Client: An isoleucine sits in a loop of my target, just after a pair of arginines, and my nanobody is modelled against that patch. The target is a y4mF family transcriptional regulator from Alphaproteobacteria.

Target sequence: MSSISYDIIEIFSSHLCRAARGLLGWSQAELADRAHVGRSTLADFERGRRIPIRNNIVAIVTALEEGGVKFIGPDPAGKEGVRLRRM

Starting nanobody: QVQLQESGGGLVQAGGSLRLSCAASGSTSSIIFMGWYRQAPGKEREFVAGIKVYGETNYADSVKGRFTISRDNAKNTVYLQMNSLKPEDTAVYYCAVIVYSSSSDSDYSIDDPTYWGQGTQVTVSS

The two are predicted to dock like this:
């Protein structure tokens, strides 16, 4: 049985970003630096004023995953989420 | 091209409610955001509420707890339920959308939508 894969643009939200940063203990500035995106880009995204293009979404998600989180797509038991990876 | 038709505006007493609707037609498959904006006389147009294609909502601080945005994806229609209306909510309310373009190399801003409706007047009397 194959797993369902989701386009990251479709499920990555400002809420998931804040949750992931919270799990890692990172400020917006720390995430922006690690993802090589502008600090205003990240701040505007998290307050809902900006919709990032795919390249910026991938950069942010990659930085968060390298920091130690795993994103979980929607399934019948619940919507999307994020948790800490086992190390 | 996307066409937007607002409806539901009118005159209401302070404390009352109105429900605005905005129906999108035309090339709607690439819409990634639908939102409401308002402009009072002598003021700049301001963001009120918006909803992304996958349901994430955002509200201006001045309307949080009083206004609710929702969408019927099958009809390409967004609604703004406005409760506990105040005279300062008096404005022309505009629907607007952001359309995804694969050729875009910069992020989208909710302050710079792709298409705008013609607006509907909301007047809240004291």
């Amino acid at each position: 049985m194959s797993s369902i894969s989701y386009d990251i643009i479709e499920i990555f939200s400002s809420h998931l970003c804040r949750a992931a940063r919270g799990l890692l203990g990172w400020s917006q500035a720390e995430l922006a630096d690690r993802a090589h995106v502008g600090r205003s880009t990240l701040a505007d995204f998290e307050r809902g004023r900006r919709i990032p293009i795919r390249n910026n979404i991938v950069a942010i998600v990659t930085a968060l995953e390298e920091g130690g989180v795993k994103f979980i797509g929607p399934d019948p038991a619940g919507k999307e989420g994020v948790r800490l990876r086992r190390m | 091209q996307v066409q937007l038709q607002e409806s539901g505006g009118g005159l209401v007493q302070a404390g009352g409610s109105l429900r605005l609707s905005c129906a999108a037609s035309g090339s709607t498959s690439s819409i990634i955001f639908m939102g409401w904006y308002r402009q009072a006389p002598g003021k700049e147009r301001e963001f009120v509420a918006g909803i992304k294609v996958y349901g994430e909502t955002n509200y201006a601080d001045s309307v949080k707890g009083r206004f609710t945005i929702s969408r019927d994806n099958a009809k390409n229609t967004v609604y703004l339920q406005m409760n506990s209306l105040k005279p300062e909510d008096t404005a022309v309310y505009y629907c607007a959308v952001i359309v995804y373009s694969s050729s875009s190399d910069s992020d989208y801003s909710i302050d710079d939508p792709t298409y705008w409706g013609q607006g509907t007047q909301v007047t809240v009397s004291s």

Consultant: That is the target's I51, beside R49 and R50, numbering each chain sequentially rather than by an antibody scheme. All structures here are computed, and all effects come from comparing predicted interfaces, not from measurement. Each candidate is judged against the baseline, the best design so far.

Client: Assess whether S109->E/D111->W damages binding.

Consultant: It does; predicted binding suffers. In the binder's CDR3, S109 only grazes the target's R49, while D111 forms a salt bridge with it. The candidate has no reliable placement. Losing that charge pair is a plausible cause, but neither replacement is isolated.

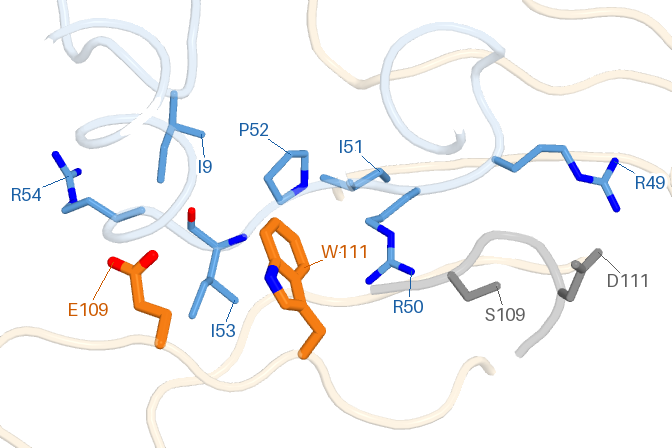
S109->E/D111->W laid onto the baseline pose, with old side chains gray, new ones orange, and target residues including R49 and R50 blue. Dashes in these pictures mark polar contacts in a single prediction; some don't hold up in repeat predictions, and the text doesn't count them.

Client: I'm deciding whether to order E56->M/I110->Q. Does it bind better or worse than the baseline?

Consultant: Worse; modelled binding drops. E56 in CDR2 hydrogen-bonds to the target's S14, and I110 in CDR3 lies against the target's R49, their backbones bonded. Methionine cannot reproduce glutamate's hydrogen bonds, and glutamine is more polar than isoleucine. Either could matter, but the new pose is too uncertain to tell.

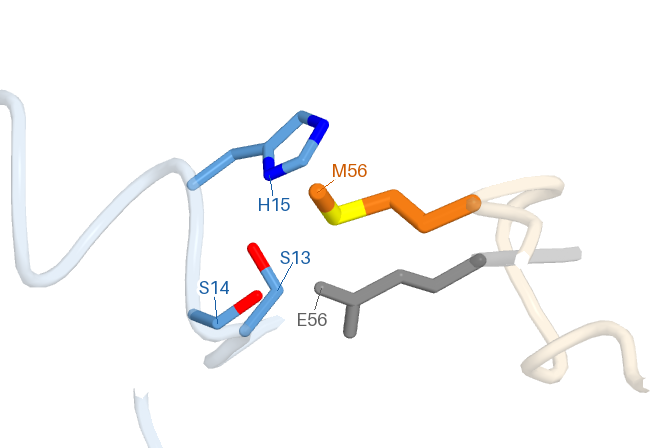
E56->M beside target S13, S14 and H15.

Client: Does D107->S represent an improvement?

Consultant: No, a predicted regression. The binder's D107 pairs with the charge of target R50, rests against P52, and hydrogen-bonds to N56 and the I53 backbone. Serine is shorter and neutral, and no dependable pose emerges, suggesting that this baseline relies on that network.

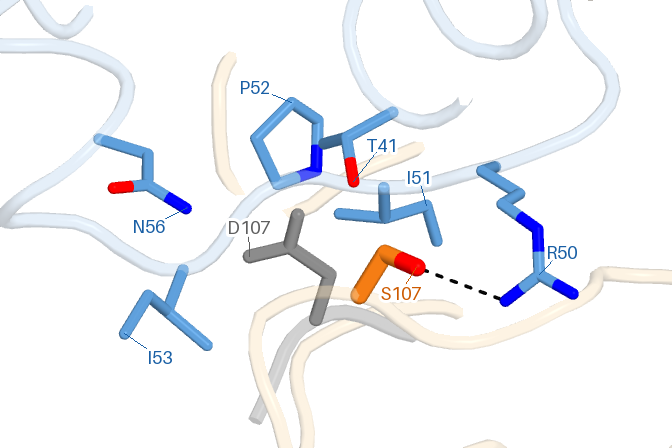
D107->S among target R50, P52, I53 and N56.

Client: Assess whether S106->I/S109->N damages binding.

Consultant: It doesn't; computed binding is stable. Before and after, these CDR3 positions merely brush the target's I53 and R49, respectively, so there is probably little to disturb. With no gain, the starting design remains the baseline.

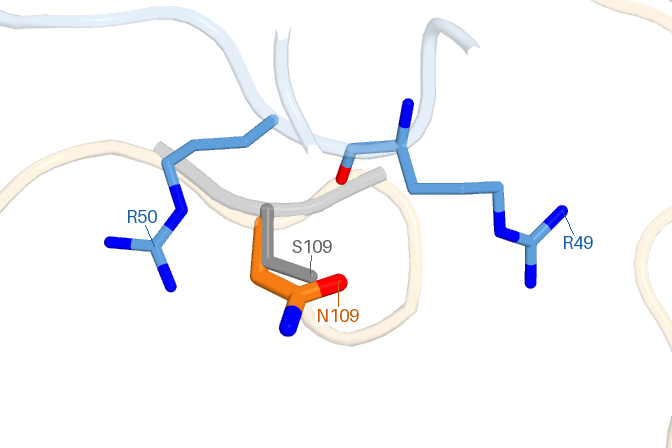
S109->N near target R49 and R50.

Client: Would F33->N/E56->S bind better or worse?

Consultant: Worse; predicted binding drops. F33 in CDR1 rests on the target's I51, and E56 in CDR2 hydrogen-bonds to both the side chain and backbone of target S14. Asparagine offers less nonpolar surface than the ring, and serine may be too short to keep those bonds. With no trustworthy pose and both positions changed, the cause stays open.

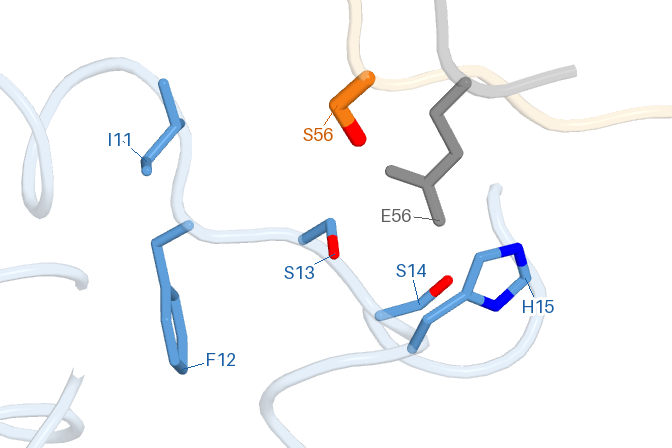
E56->S near target S13, S14 and H15.

Client: Is Y54->L/S109->N an improvement?

Consultant: No; modelled binding is neither better nor worse. Y54 in CDR2 touches and hydrogen-bonds to the target's E10. Leucine gives up the bond but lies against both E10 and I11, perhaps an even trade. Binder position 109 stays marginal, and neither replacement is kept.

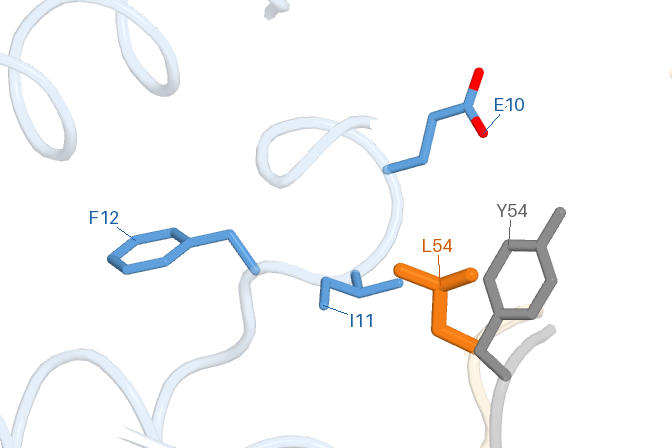
Y54->L beside target E10, I11 and F12.

Client: Assess whether K52->F/Y54->F damages binding.

Consultant: It doesn't; predicted binding improves greatly, and both enter the baseline. In CDR2, K52 hardly reaches the target's F45, R50 and I51, whereas F52 settles against G48 and I51. A nonpolar ring plausibly suits that surface better than a positive charge near arginines. F54 leaves the target's E10 for S13.

Elsewhere, binder E56 and D107 gain hydrogen bonds to target H15 and T41, and binder Y100 meets target R54. Some contacts go, including binder F33 against I51. This candidate alone cannot divide the credit.

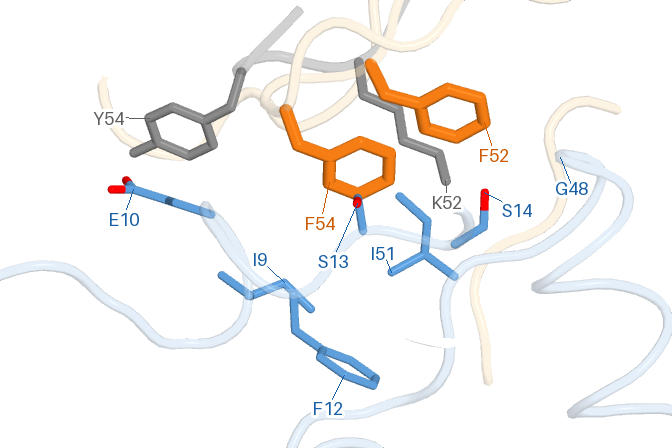
K52->F/Y54->F with target E10, S13, G48 and I51.

Client: I'm considering ordering S106->F/D111->Y. Better or worse than the baseline?

Consultant: Worse; expected binding drops. The binder's F106 skims target I53 just as serine does. Y111 still lies against target R49 but cannot form aspartate's salt bridge, and binder D107 loses its bond to target T41. I infer that R49 prefers an acidic partner, though both positions change.

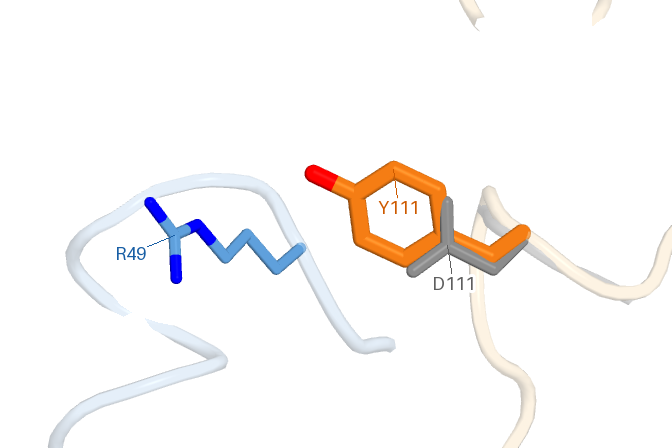
D111->Y beside target R49.

Client: Does E56->M/Y108->W represent an improvement?

Consultant: No, a large predicted regression. The binder's E56 now hydrogen-bonds to target S13, S14 and H15, while its Y108 holds target I51 through a backbone bond and side-chain contact. The candidate cannot be placed with confidence. Methionine may undo the polar network, tryptophan may fit poorly, or both.

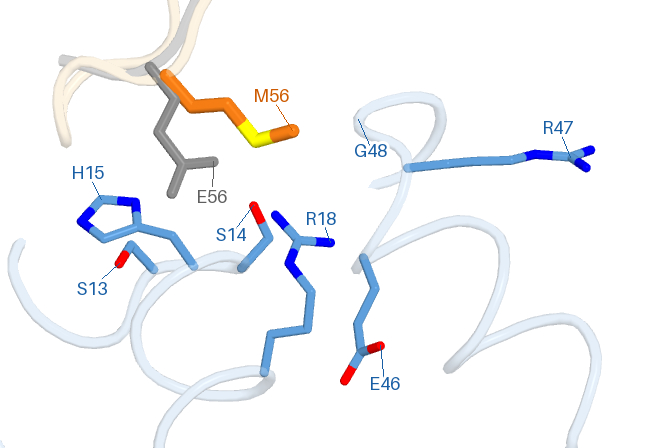
E56->M with target S13, S14, H15 and their neighbours.

Client: Assess whether F54->S/Y100->E damages binding.

Consultant: It doesn't; computed binding improves by a wide margin, and both are carried forward. Y100 in CDR3 leans on the target's I9 and R54; glutamate keeps the R54 contact and adds a salt bridge. S54 retains only glancing contact with target I9, E10 and S13, where phenylalanine rests on S13. Binder F33 also regains target I51, and binder D107 regains target N56. The new charge pair is an attractive explanation, but it isn't tested alone.

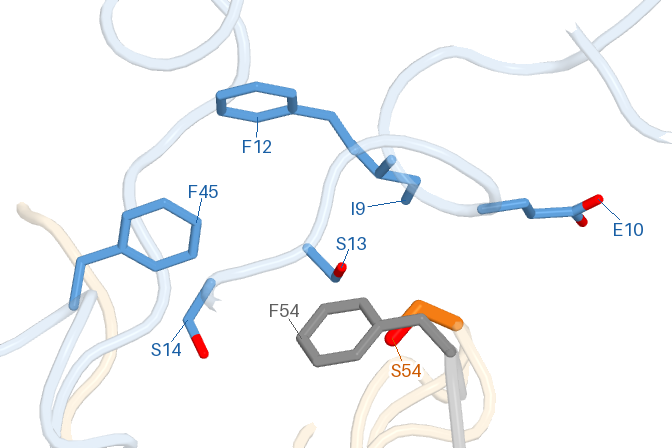
F54->S near target I9, E10 and S13.

Client: Does Y108->I bind better or worse than the baseline?

Consultant: Worse; modelled binding drops. The backbone bond to target I51 survives, but the ring's contacts with I51 and I53 disappear, as does the salt bridge from binder D107 to target R50. The binder's I98 now reaches I51, apparently without compensating. Being hydrophobic seems insufficient here without tyrosine's reach and flat face.

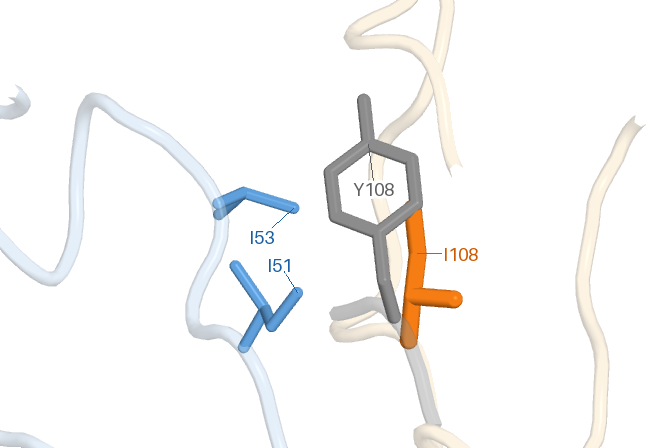
Y108->I beside target I51 and I53.

Client: Is S54->N/S104->Y an improvement?

Consultant: No, a computed regression. Unlike serine, N54 sits against target E10 and S13 and hydrogen-bonds to the F12 backbone. In CDR3, position 104 goes from grazing target I53 to having no consistent partner. These contacts don't explain the decline.

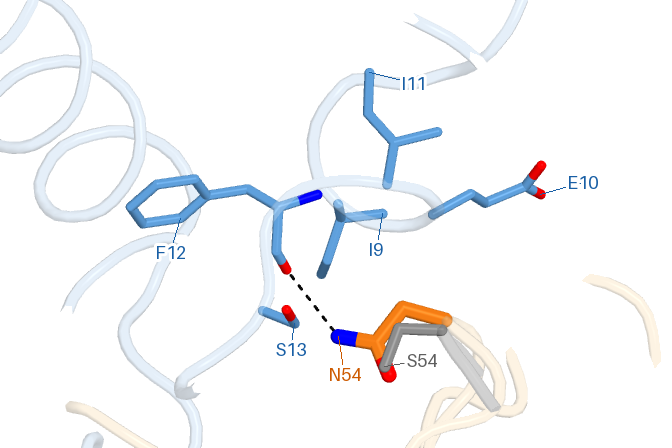
S54->N with target E10, F12 and S13.

Client: Assess whether D107->S damages binding on the present baseline.

Consultant: It doesn't; predicted binding is stable, and without a gain, aspartate stays. Serine loses the salt bridge to target R50 and the bonds to I53 and N56, yet still touches and hydrogen-bonds to R50. The binder's S106 also gains a backbone bond with I53. The same replacement hurts the starting design, so support elsewhere may now make it tolerable.

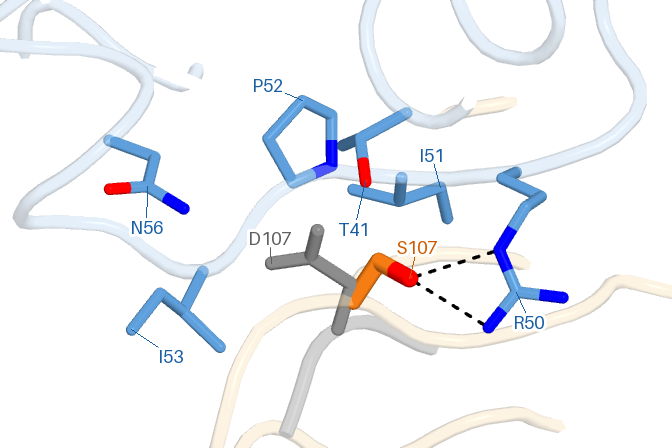
D107->S among target T41, R50, I53 and N56.

Client: If I order I110->A, should I expect better or worse binding?

Consultant: Much worse; predicted binding drops sharply. Yet alanine keeps both the backbone bond and the contact with target R49, so the contacts don't account for the loss. Isoleucine may cover more of arginine's long nonpolar stem or help shape CDR3.

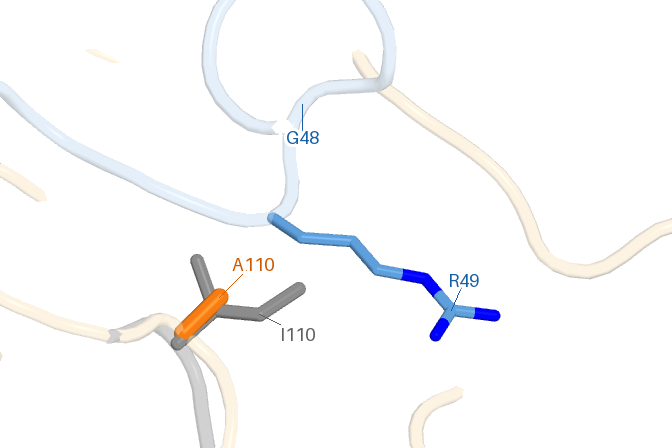
I110->A beside target G48 and R49.

Client: Does S54->N/Y108->S represent an improvement?

Consultant: No, the prediction is a regression. The binder's N54 again gains target E10, S13 and the F12 backbone, while its V53 loses E10. S108 keeps the backbone bond to target I51 but no longer covers I51 and I53. That echoes Y108->I, although N54 may share the blame.

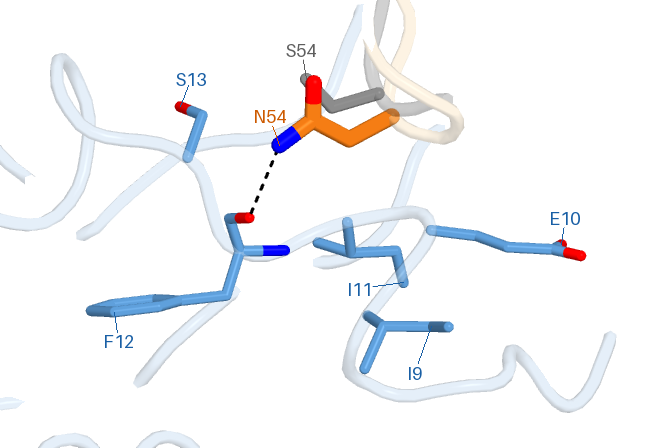
S54->N near target E10, I11, F12 and S13.

Client: Assess whether S54->Y damages binding.

Consultant: It doesn't; predicted binding improves, and the replacement joins the baseline. Where serine scarcely reaches the target, tyrosine rests against S13 and F45, plausibly filling spare space. Binder I32 and E100 gain target I9, though binder V53 loses it and F33 loses target I51. This restores the starting residue, but with different partners from its original E10, perhaps because its neighbours have changed.

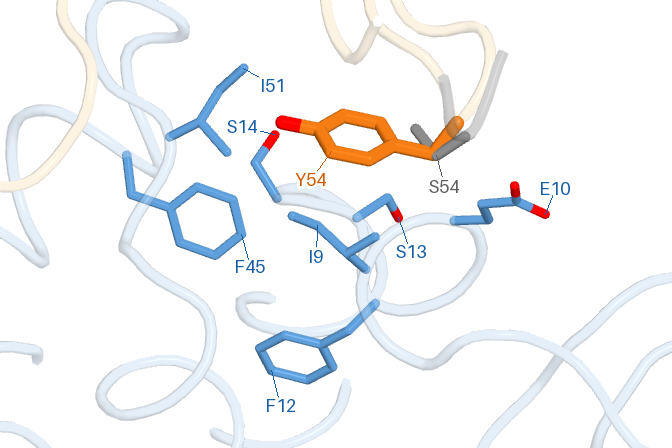
S54->Y with target I9, S13 and F45.

Client: Does F52->I/S109->L bind better or worse than the baseline?

Consultant: Far worse; computed binding falls steeply. The binder's I52 keeps target I51 but loses G48, and its Y54 comes away from target F45. L109 makes firmer contact with target R50 than serine does, without rescuing the candidate. A flat ring may span this loop better than a branched chain, though the paired replacement leaves that uncertain.

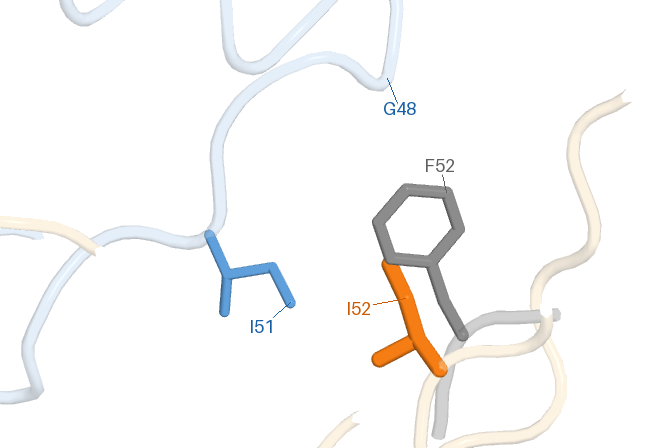
F52->I beside target G48 and I51.

Client: Does F52->K/T114->D represent an improvement?

Consultant: No, a large regression in the prediction. Lysine gives up the ring's hold on target G48 and I51 and only skirts F45, R50 and I51. The binder's Y54 also trades target S13 for E10. Position 114 in CDR3 has no lasting target contact either way, so losing F52 is the likelier cause, though an indirect effect of D114 remains possible.

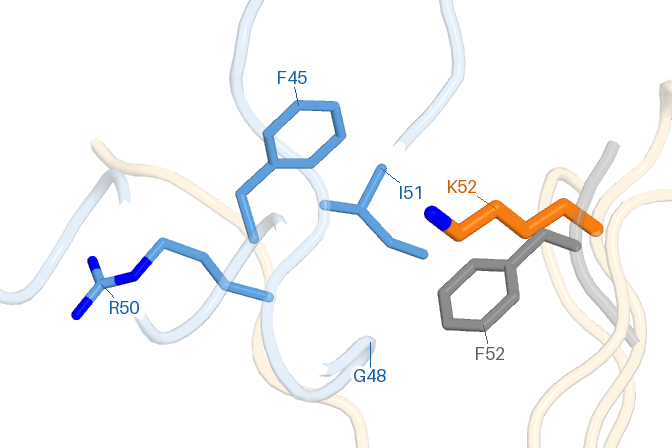
F52->K among target F45, G48, R50 and I51.

Client: Which design comes out best overall?

Consultant: The starting nanobody with K52->F/Y100->E, position 54 having returned to tyrosine. Its predicted binding is far better than the start's, and its interface is modelled with confidence.

Final sequence: QVQLQESGGGLVQAGGSLRLSCAASGSTSSIIFMGWYRQAPGKEREFVAGIFVYGETNYADSVKGRFTISRDNAKNTVYLQMNSLKPEDTAVYYCAVIVESSSSDSDYSIDDPTYWGQGTQVTVSS

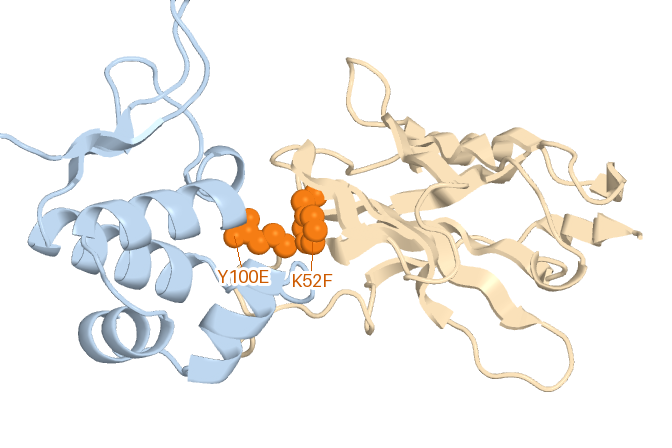
The whole final complex, target pale blue and binder pale orange, with the side chains from K52->F/Y100->E as orange spheres.

Client: So what does this target want from a binder?

Consultant: The predictions favor aromatic cover around the target's I51, with binder F52 spanning G48 and I51 and binder Y108 lying over I51 and I53. They also favor tyrosine over serine at binder position 54, against target S13 and F45, and a substantial nonpolar side chain at 110, against target R49. Backbone bonds from binder positions 108 and 110 align CDR3 with the target loop.

Around that core they favor acidic binder residues: E100 for target R54, D111 for R49, and E56 for the polar stretch from S13 to H15. Those preferences, like that for F52, rest on paired replacements. Binder D107 suits target R50, although serine is tolerated in an improved interface.

They argue against shrinking the binder's Y108 or I110, removing the ring at 52, or exchanging E56 or D111 for uncharged residues.